# Nanobody substitutions at the surface of a DUF370 protein

The nanobody covered a surface of a Eubacteriales DUF370 domain-containing protein that ran from a partly hydrophobic helical patch across a tyrosine-bearing strand to the adjoining loop. All structures and binding outcomes here were predicted, with no measured affinities behind them.

Target sequence: MIYMYIHIGGDITLPSDKIIGIFDIEKTSVNKDVNDYLMKLQKQGRIYYVSYDMPKSFIVTKDYVYISNVSVFTLKRRFADNEIRSEI

Starting nanobody: QVQLQESGGGLVQAGGSLRLSCTTSGFIDSLFIVSWFRQAPGEEREFVGAIQTGNGYTDYADSVKGRFTISRDNAKNTFYLQMNSLKTEDTAVYYCAAIGLLDLLRSGEYPYWGQGTQVTVSS

Predicted complex (target, then binder):
């Protein structure tokens, strides 16, 4: 199995198999359960802001949640491209 | 509630160095990002650089990259802006500002600001 990397903004690139989920900040920022989850992770030091531009998405992995200026649409397209190329 | 106070500004010749300090107090554990901004007379306030409190990751405006460095005193709730190779164009009032995670996600507007410290770079 060949693992591919996905650029998620700033200087950060993640292995595609470490990405658990990709979420839209504008669609989720009013949800109390999401906010409580993110605040819990912040207290644990597990939030990473990848670029100081306007945040659009957050990417969940086992170790960290990354806040990114890259749209969910773009991230999902990058992820889907890697899944297509992972066979050989 | 968080309060910020800048210090260390002054007059310096071009090519010189200054270190600014931002002393934080109050509910500082709630802070996610501490940033430096500057504003010259008649200009809009511009971003200089920032540090993430949880992981120490920094980033800088292109105009200061390689000359300015942000750091944090682990034993104190103080953040520093080390300014090297200063140019007359760096003359401005420098502000530190801070924001928590939820404010960042909701609006990105910094709720906590210091009063500013003047930096003047003479030729």

Numbering is sequential along each chain and follows no antibody scheme. Every substitution was in the nanobody, and each mutant was built from and compared with the current lead, initially the starting design.

(1) Ile33→Trp, Asp59→Trp and Leu102→Met altered all three binding loops (CDRs). Ile33 had touched target Tyr49 and Tyr52, Asp59 target Tyr52, and Leu102 target Asn35 and Met39. Predicted binding was far weaker. No reliable pose emerged, perhaps because two tryptophans crowded target Tyr52.

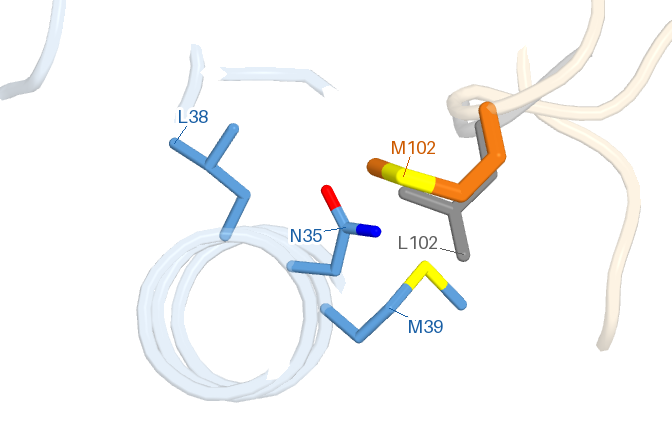
Leu102→Met beside target Asn35, Leu38 and Met39, with the old side chain gray, the new one orange and target residues blue. Only one of the repeated predictions is pictured each time, with dashes for its possible hydrogen bonds; the description keeps to bonds found in a majority of the models.

(2) Asp59→Tyr changed a CDR2 contact with target Tyr52, and Gly108→Met a CDR3 position without a steady partner. The modelled interface improved, and this mutant became the current lead. Tyr59 still met target Tyr52, while Met108 reached target Tyr52, Asp53 and Met54. Covering more of that loop probably helped, although neither substitution was tested alone.

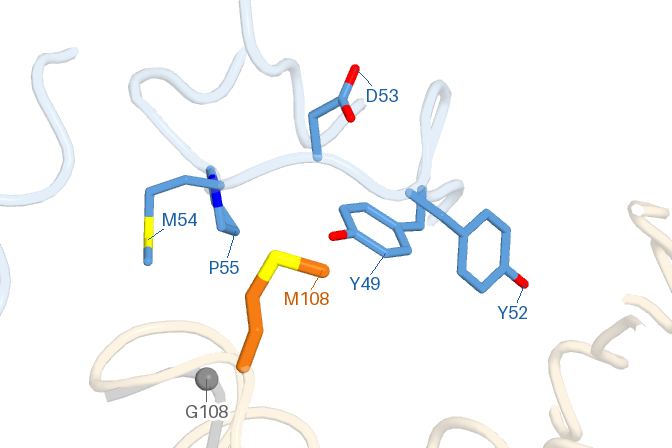
Gly108→Met with target Tyr52, Asp53 and Met54.

(3) Phe32→Met, Gln52→Val and Leu104→Met replaced three neighbours of target Tyr49. Phe32 in CDR1 had also touched target Gln42, Ile47 and Ile67, and Gln52 had hydrogen-bonded to the strand backbone. The mutant greatly underperformed in silico. Its placement was uncertain, and valine's inability to form side-chain hydrogen bonds may have contributed.

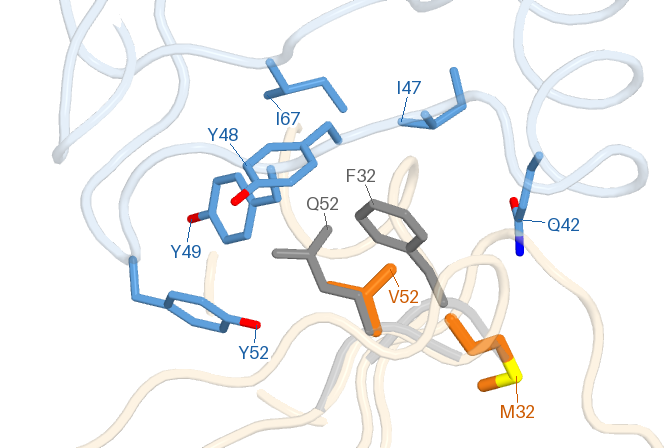
Gln52→Val and Phe32→Met, overlaid on the earlier pose, near target Ile47 and Tyr49.

(4) Ser30→Asp, Phe32→Glu and Leu102→Ile were combined. Ser30 had grazed target Gln42, Phe32 had bridged helix and strand, and Leu102 had rested on the helix. The modelled interface deteriorated sharply. Ile102 kept the helix contacts, while Glu32 hydrogen-bonded to target Gln42 and Tyr49 but left both target isoleucines, suggesting that charge suited this greasy site poorly.

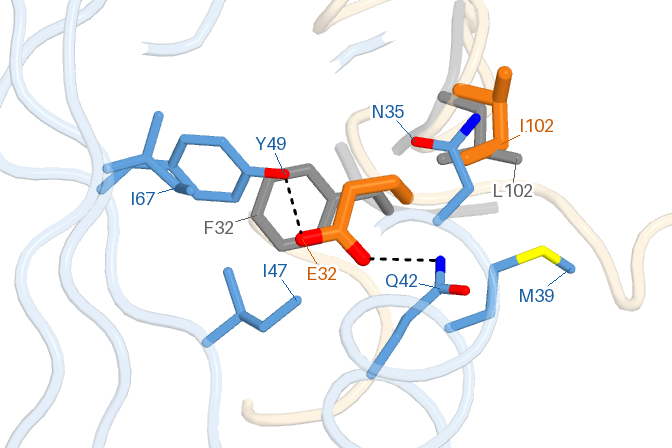
Phe32→Glu and Leu102→Ile among target Asn35, Met39, Gln42 and Tyr49.

(5) Ile33→Leu and Leu104→Trp changed two residues lying against target Tyr49, and Thr53→Val one with no steady contact. Predicted binding was stronger, and all three were carried forward. Leu33 kept both tyrosine contacts, while Trp104 hydrogen-bonded to target Tyr49 and reached target Tyr52. Nanobody Gln52 and Tyr59 gained hydrogen bonds to the strand backbone, which may have secured the pose.

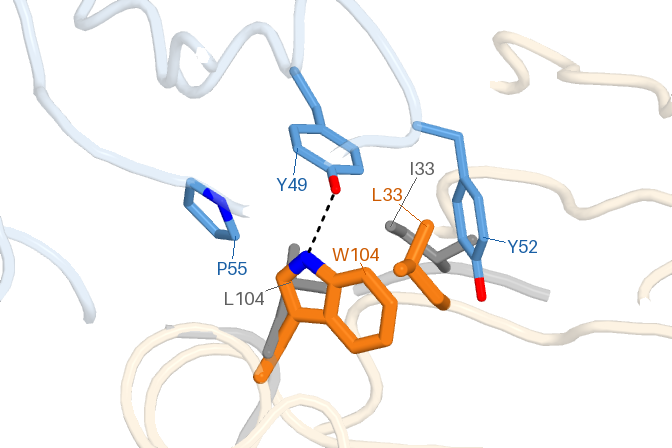
Leu104→Trp and Ile33→Leu beside target Tyr49, Tyr52 and Pro55.

(6) Ser30→Gly accompanied Tyr59→Arg and Leu101→Ala. Ser30 had been peripheral, whereas Tyr59 had covered target Tyr49, Ser51 and Tyr52, and Leu101 target Leu38, Met39 and Gln42. The set was predicted to weaken binding severely. No dependable pose remained, plausibly because two substantial packing groups disappeared together.

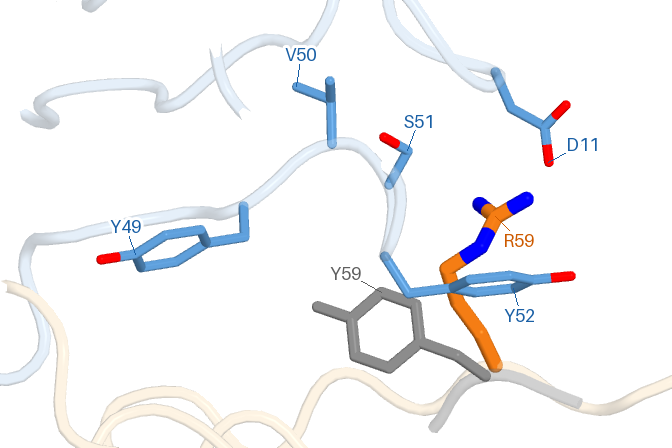
Tyr59→Arg near target Tyr49, Ser51 and Tyr52.

(7) Phe32→Trp, Tyr57→Val and Leu102→Phe altered contacts that included target Ile47, Tyr48 and Met39, respectively. Predicted binding was much weaker. The complex could not be modelled confidently, and the larger rings at 32 and 102 may have fitted poorly beside the helix.

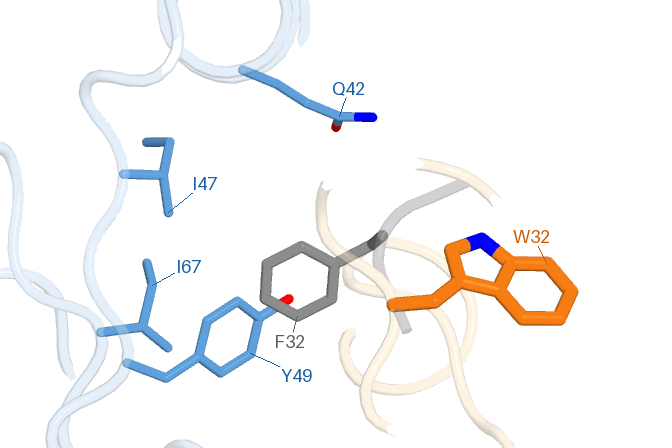
Phe32→Trp with target Gln42, Ile47, Tyr49 and Ile67.

(8) Leu31→Ile, Tyr57→Arg and Tyr59→Asp came together. The Leu31 backbone had bonded to target Gln42, Tyr57 had touched target Tyr48, and Tyr59 had bonded to the target Tyr49 backbone. This mutant underperformed in silico. Ile31 kept its bond, and Arg57 and Asp59 formed new ones, but nanobody Trp104 and Tyr110 lost theirs to the target tyrosines. The new polar contacts apparently did not compensate.

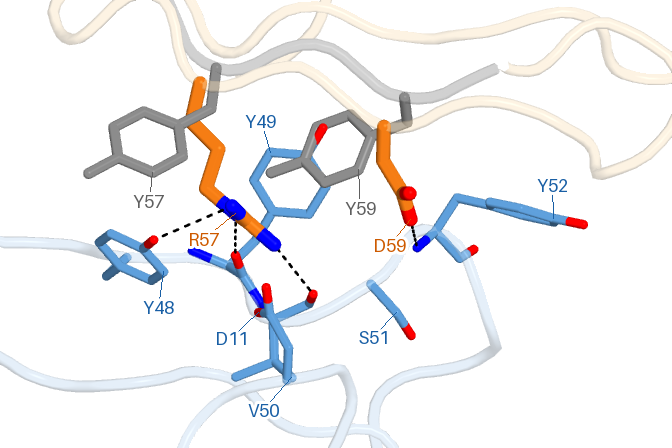
Tyr59→Asp and Tyr57→Arg along target Tyr48 to Tyr52.

(9) Ser30→Asn and Leu31→Tyr changed CDR1 beside target Gln42, while Trp104→Val replaced a ring touching target Tyr49 and Tyr52. Binding was predicted to be far weaker. With no trustworthy pose, contacts could not explain the result.

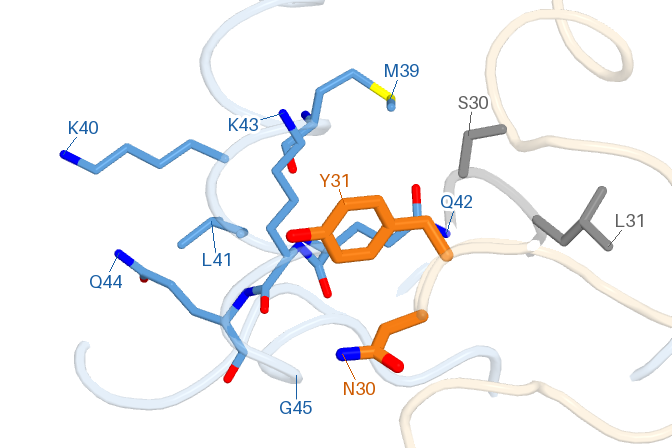
Leu31→Tyr and Ser30→Asn, overlaid on the earlier pose, near target Gln42 and Lys43.

(10) Tyr59→Met, Trp104→Phe and Tyr110→Trp each replaced a hydrogen-bonding residue, the first two partnered with target Tyr49 and the third with target Tyr52. The modelled interface deteriorated greatly. Met59 and Phe104 still lay against target Tyr49, but Trp110 only brushed target Tyr52. All three hydrogen bonds were gone, a likely part of the cost.

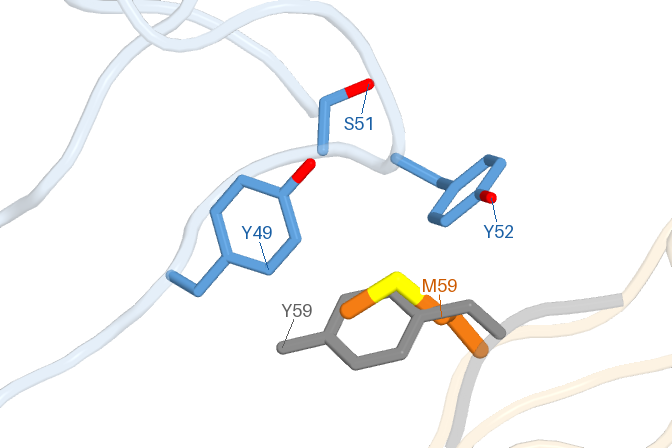
Tyr59→Met beside target Tyr49, Ser51 and Tyr52.

(11) Ile28→Thr was joined by Tyr57→Val and Trp104→Leu. Ile28 had lacked a steady contact, Tyr57 had met target Tyr48, and Trp104 target Tyr49 and Tyr52. The mutant outperformed the current lead in silico and replaced it. Val57 retained target Tyr48 and Leu104 target Tyr49, while nanobody Met108 and Tyr110 gained packing against target Tyr52. Smaller side chains may have let CDR3 settle onto the loop.

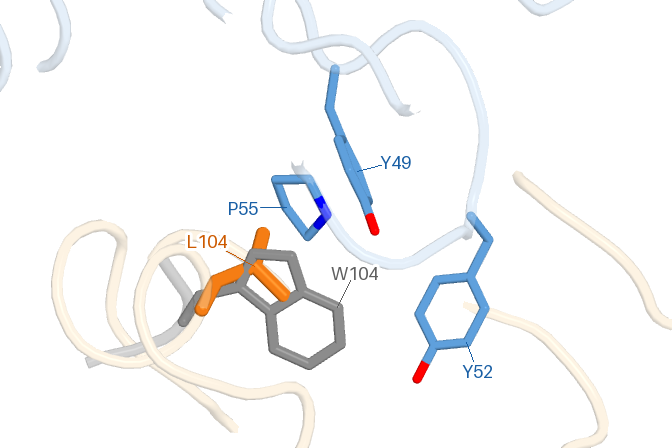
Trp104→Leu near target Tyr49, Tyr52 and Pro55.

(12) Val57→Arg, Leu102→Val and Met108→Gly altered contacts with target Tyr48, the helix and the loop, respectively. Predicted binding was weaker. Arg57 added hydrogen bonds and Val102 kept its partners, but Gly108 made no steady contact, so uncovering the loop was a plausible cause.

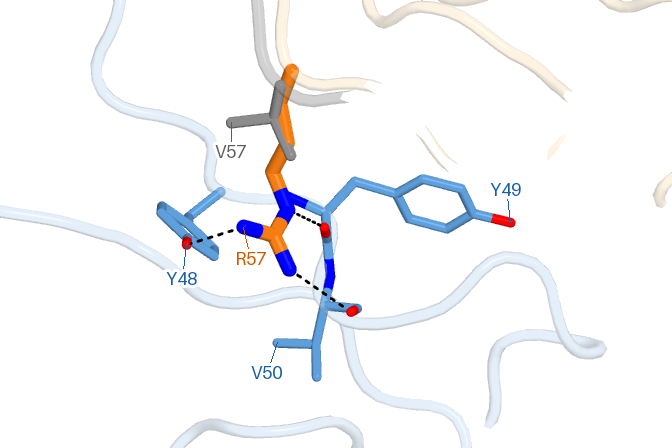
Val57→Arg with target Tyr48, Tyr49 and Val50.

(13) Ser35→Tyr enlarged a residue that had skimmed target Tyr52, and Leu101→Tyr one seated among target Leu38, Met39, Gln42 and Ile47. The pair was predicted to weaken binding greatly. No convincing pose was found, possibly because one or both rings lacked room.

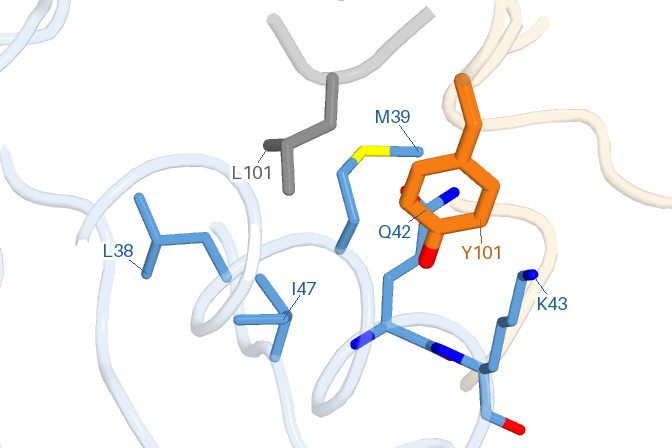
Leu101→Tyr, overlaid on the earlier pose, among target Leu38, Met39, Gln42 and Ile47.

(14) Phe32→Tyr and Tyr59→Met changed two partners of target Tyr49, and Leu102→Tyr a partner of target Asn35 and Met39. In silico, the mutant underperformed by a wide margin. Tyr32 added hydrogen bonds to the strand backbone, but Met59 made none and Tyr102 lost steady contact with the helix. Those losses probably outweighed the additions.

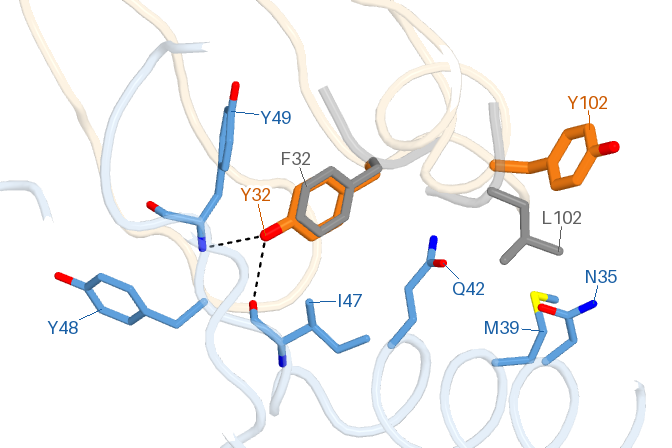
Phe32→Tyr and Leu102→Tyr near target Asn35, Met39, Ile47 and Tyr49.

(15) Val57→Tyr restored the original residue against target Tyr48, and Ser107→Arg lengthened one that had grazed target Met54. The modelled interface deteriorated. Tyr57 kept its partner, and Arg107 formed a salt bridge with target Glu26, but nanobody Met108 lost all three loop contacts. The ion pair seemingly did not repay that packing.

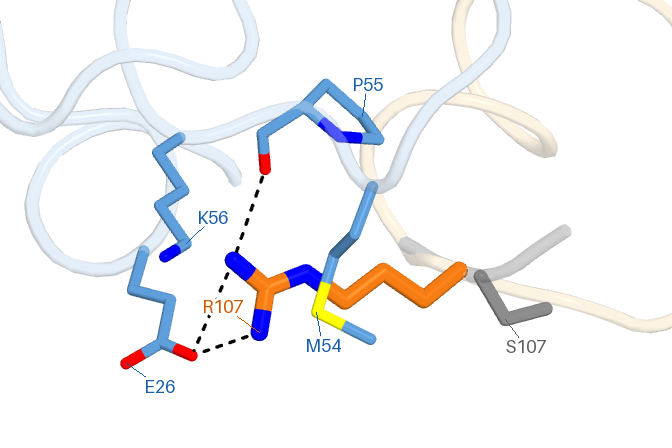
Ser107→Arg beside target Glu26, Met54 and Pro55.

(16) Leu33→Ser, Leu104→Phe and Met108→Ile replaced residues that together had covered target Tyr49 and Tyr52 to Met54. Predicted binding was far weaker. Phe104 added target Pro55, but Ser33 made no steady contact and Ile108 retained only target Met54. Reduced hydrophobic cover around target Tyr52 was a likely reason.

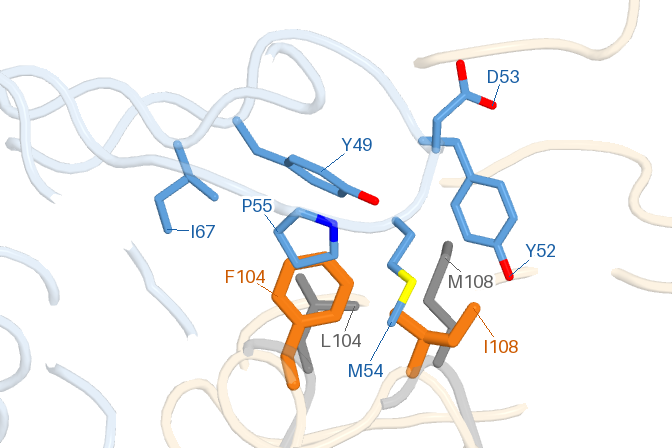
Met108→Ile and Leu104→Phe with target Tyr49, Tyr52, Met54 and Pro55.

(17) Asn55→Met, Val57→Ile and Ser107→Trp were introduced together. Asn55 had brushed target Ile47 and Tyr48, Val57 had rested on the latter, and Ser107 had skimmed target Met54. Predicted binding was essentially unchanged, and the current lead stayed. Met55 and Ile57 both met target Tyr48, while Trp107 covered target Tyr52 to Pro55 as nanobody Met108 lost its contacts there. One hydrophobic group apparently stood in for another.

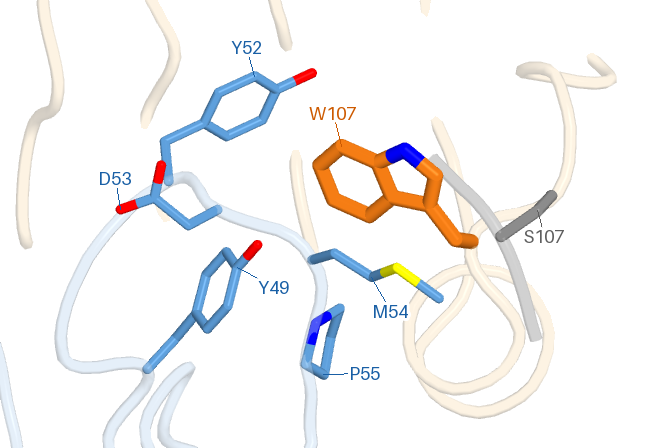
Ser107→Trp alongside target Tyr52 to Pro55.

(18) Tyr59→Asp, Ser107→Arg and Met108→Gly changed two partners of target Tyr52 and, at 107, a marginal neighbour of target Met54. The modelled interface deteriorated severely. Asp59 touched only target Tyr52, and neither Arg107 nor Gly108 held a steady contact. Undoing both substitutions of mutant 2 probably left the loop too exposed.

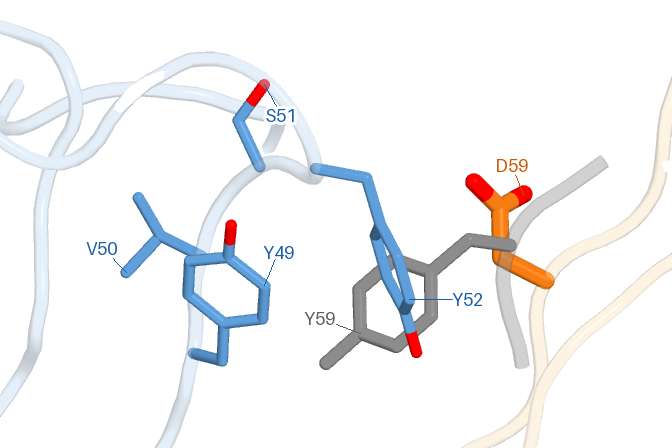
Tyr59→Asp near target Tyr49 to Tyr52.

(19) Gln52→Gly and Tyr59→Ser shortened two CDR2 residues. Both had hydrogen-bonded to the target backbone at Tyr49, and Gln52 also at target Ile47. The mutant underperformed heavily in silico. It could not be placed reliably, consistent with a loss of anchoring along the strand.

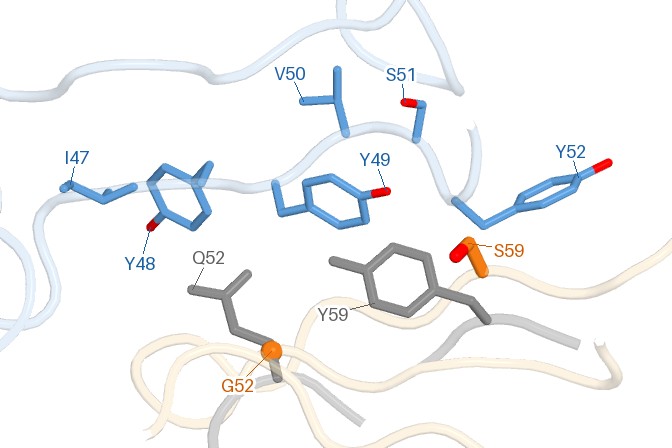
Tyr59→Ser and Gln52→Gly along target Ile47 to Tyr52.

The best design overall was mutant 11, with a confidently modelled interface and far stronger predicted binding than the starting nanobody. It carried Ile28→Thr, Ile33→Leu, Thr53→Val, Tyr57→Val, Asp59→Tyr and Gly108→Met, with position 104 back at leucine.

Final sequence: QVQLQESGGGLVQAGGSLRLSCTTSGFTDSLFLVSWFRQAPGEEREFVGAIQVGNGVTYYADSVKGRFTISRDNAKNTFYLQMNSLKTEDTAVYYCAAIGLLDLLRSMEYPYWGQGTQVTVSS

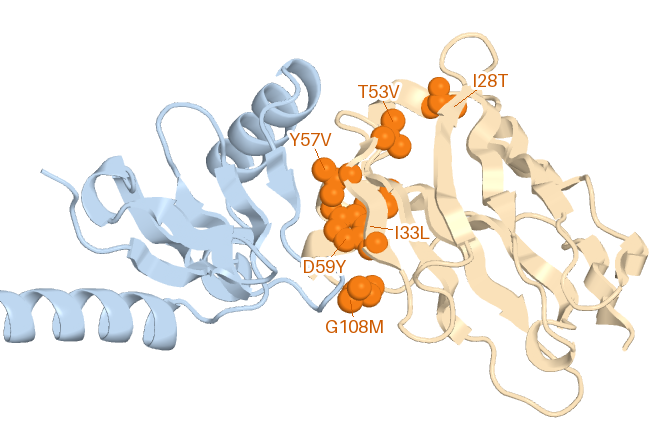
The final complex, with the target pale blue, the nanobody pale orange and side chains that differ from the start as orange spheres.

The predictions favored a binder that enclosed target Tyr49 and Tyr52 in largely hydrophobic side chains, here nanobody Leu33, Phe47, Ala50, Tyr59, Leu104 and Tyr110. They also favored neutral hydrogen-bonding groups, nanobody Gln52 and Tyr59, against the strand backbone, and a long nonpolar residue such as Met108 across the loop. Nanobody Phe32 bridged helix and strand, Leu101 and Leu102 covered the helix, and Leu105 met target Ile25, Pro55 and Ile67. Valine at 57 sufficed against target Tyr48.

The models disfavored mutants with charge at nanobody positions 32 or 59, aromatic rings at 101 or 102, or very small residues at 33, 52, 101 or 108. Extra hydrogen bonds or a salt bridge did not rescue predicted binding when existing contacts were lost. Because every mutant combined substitutions, these preferences for individual positions remained inferences.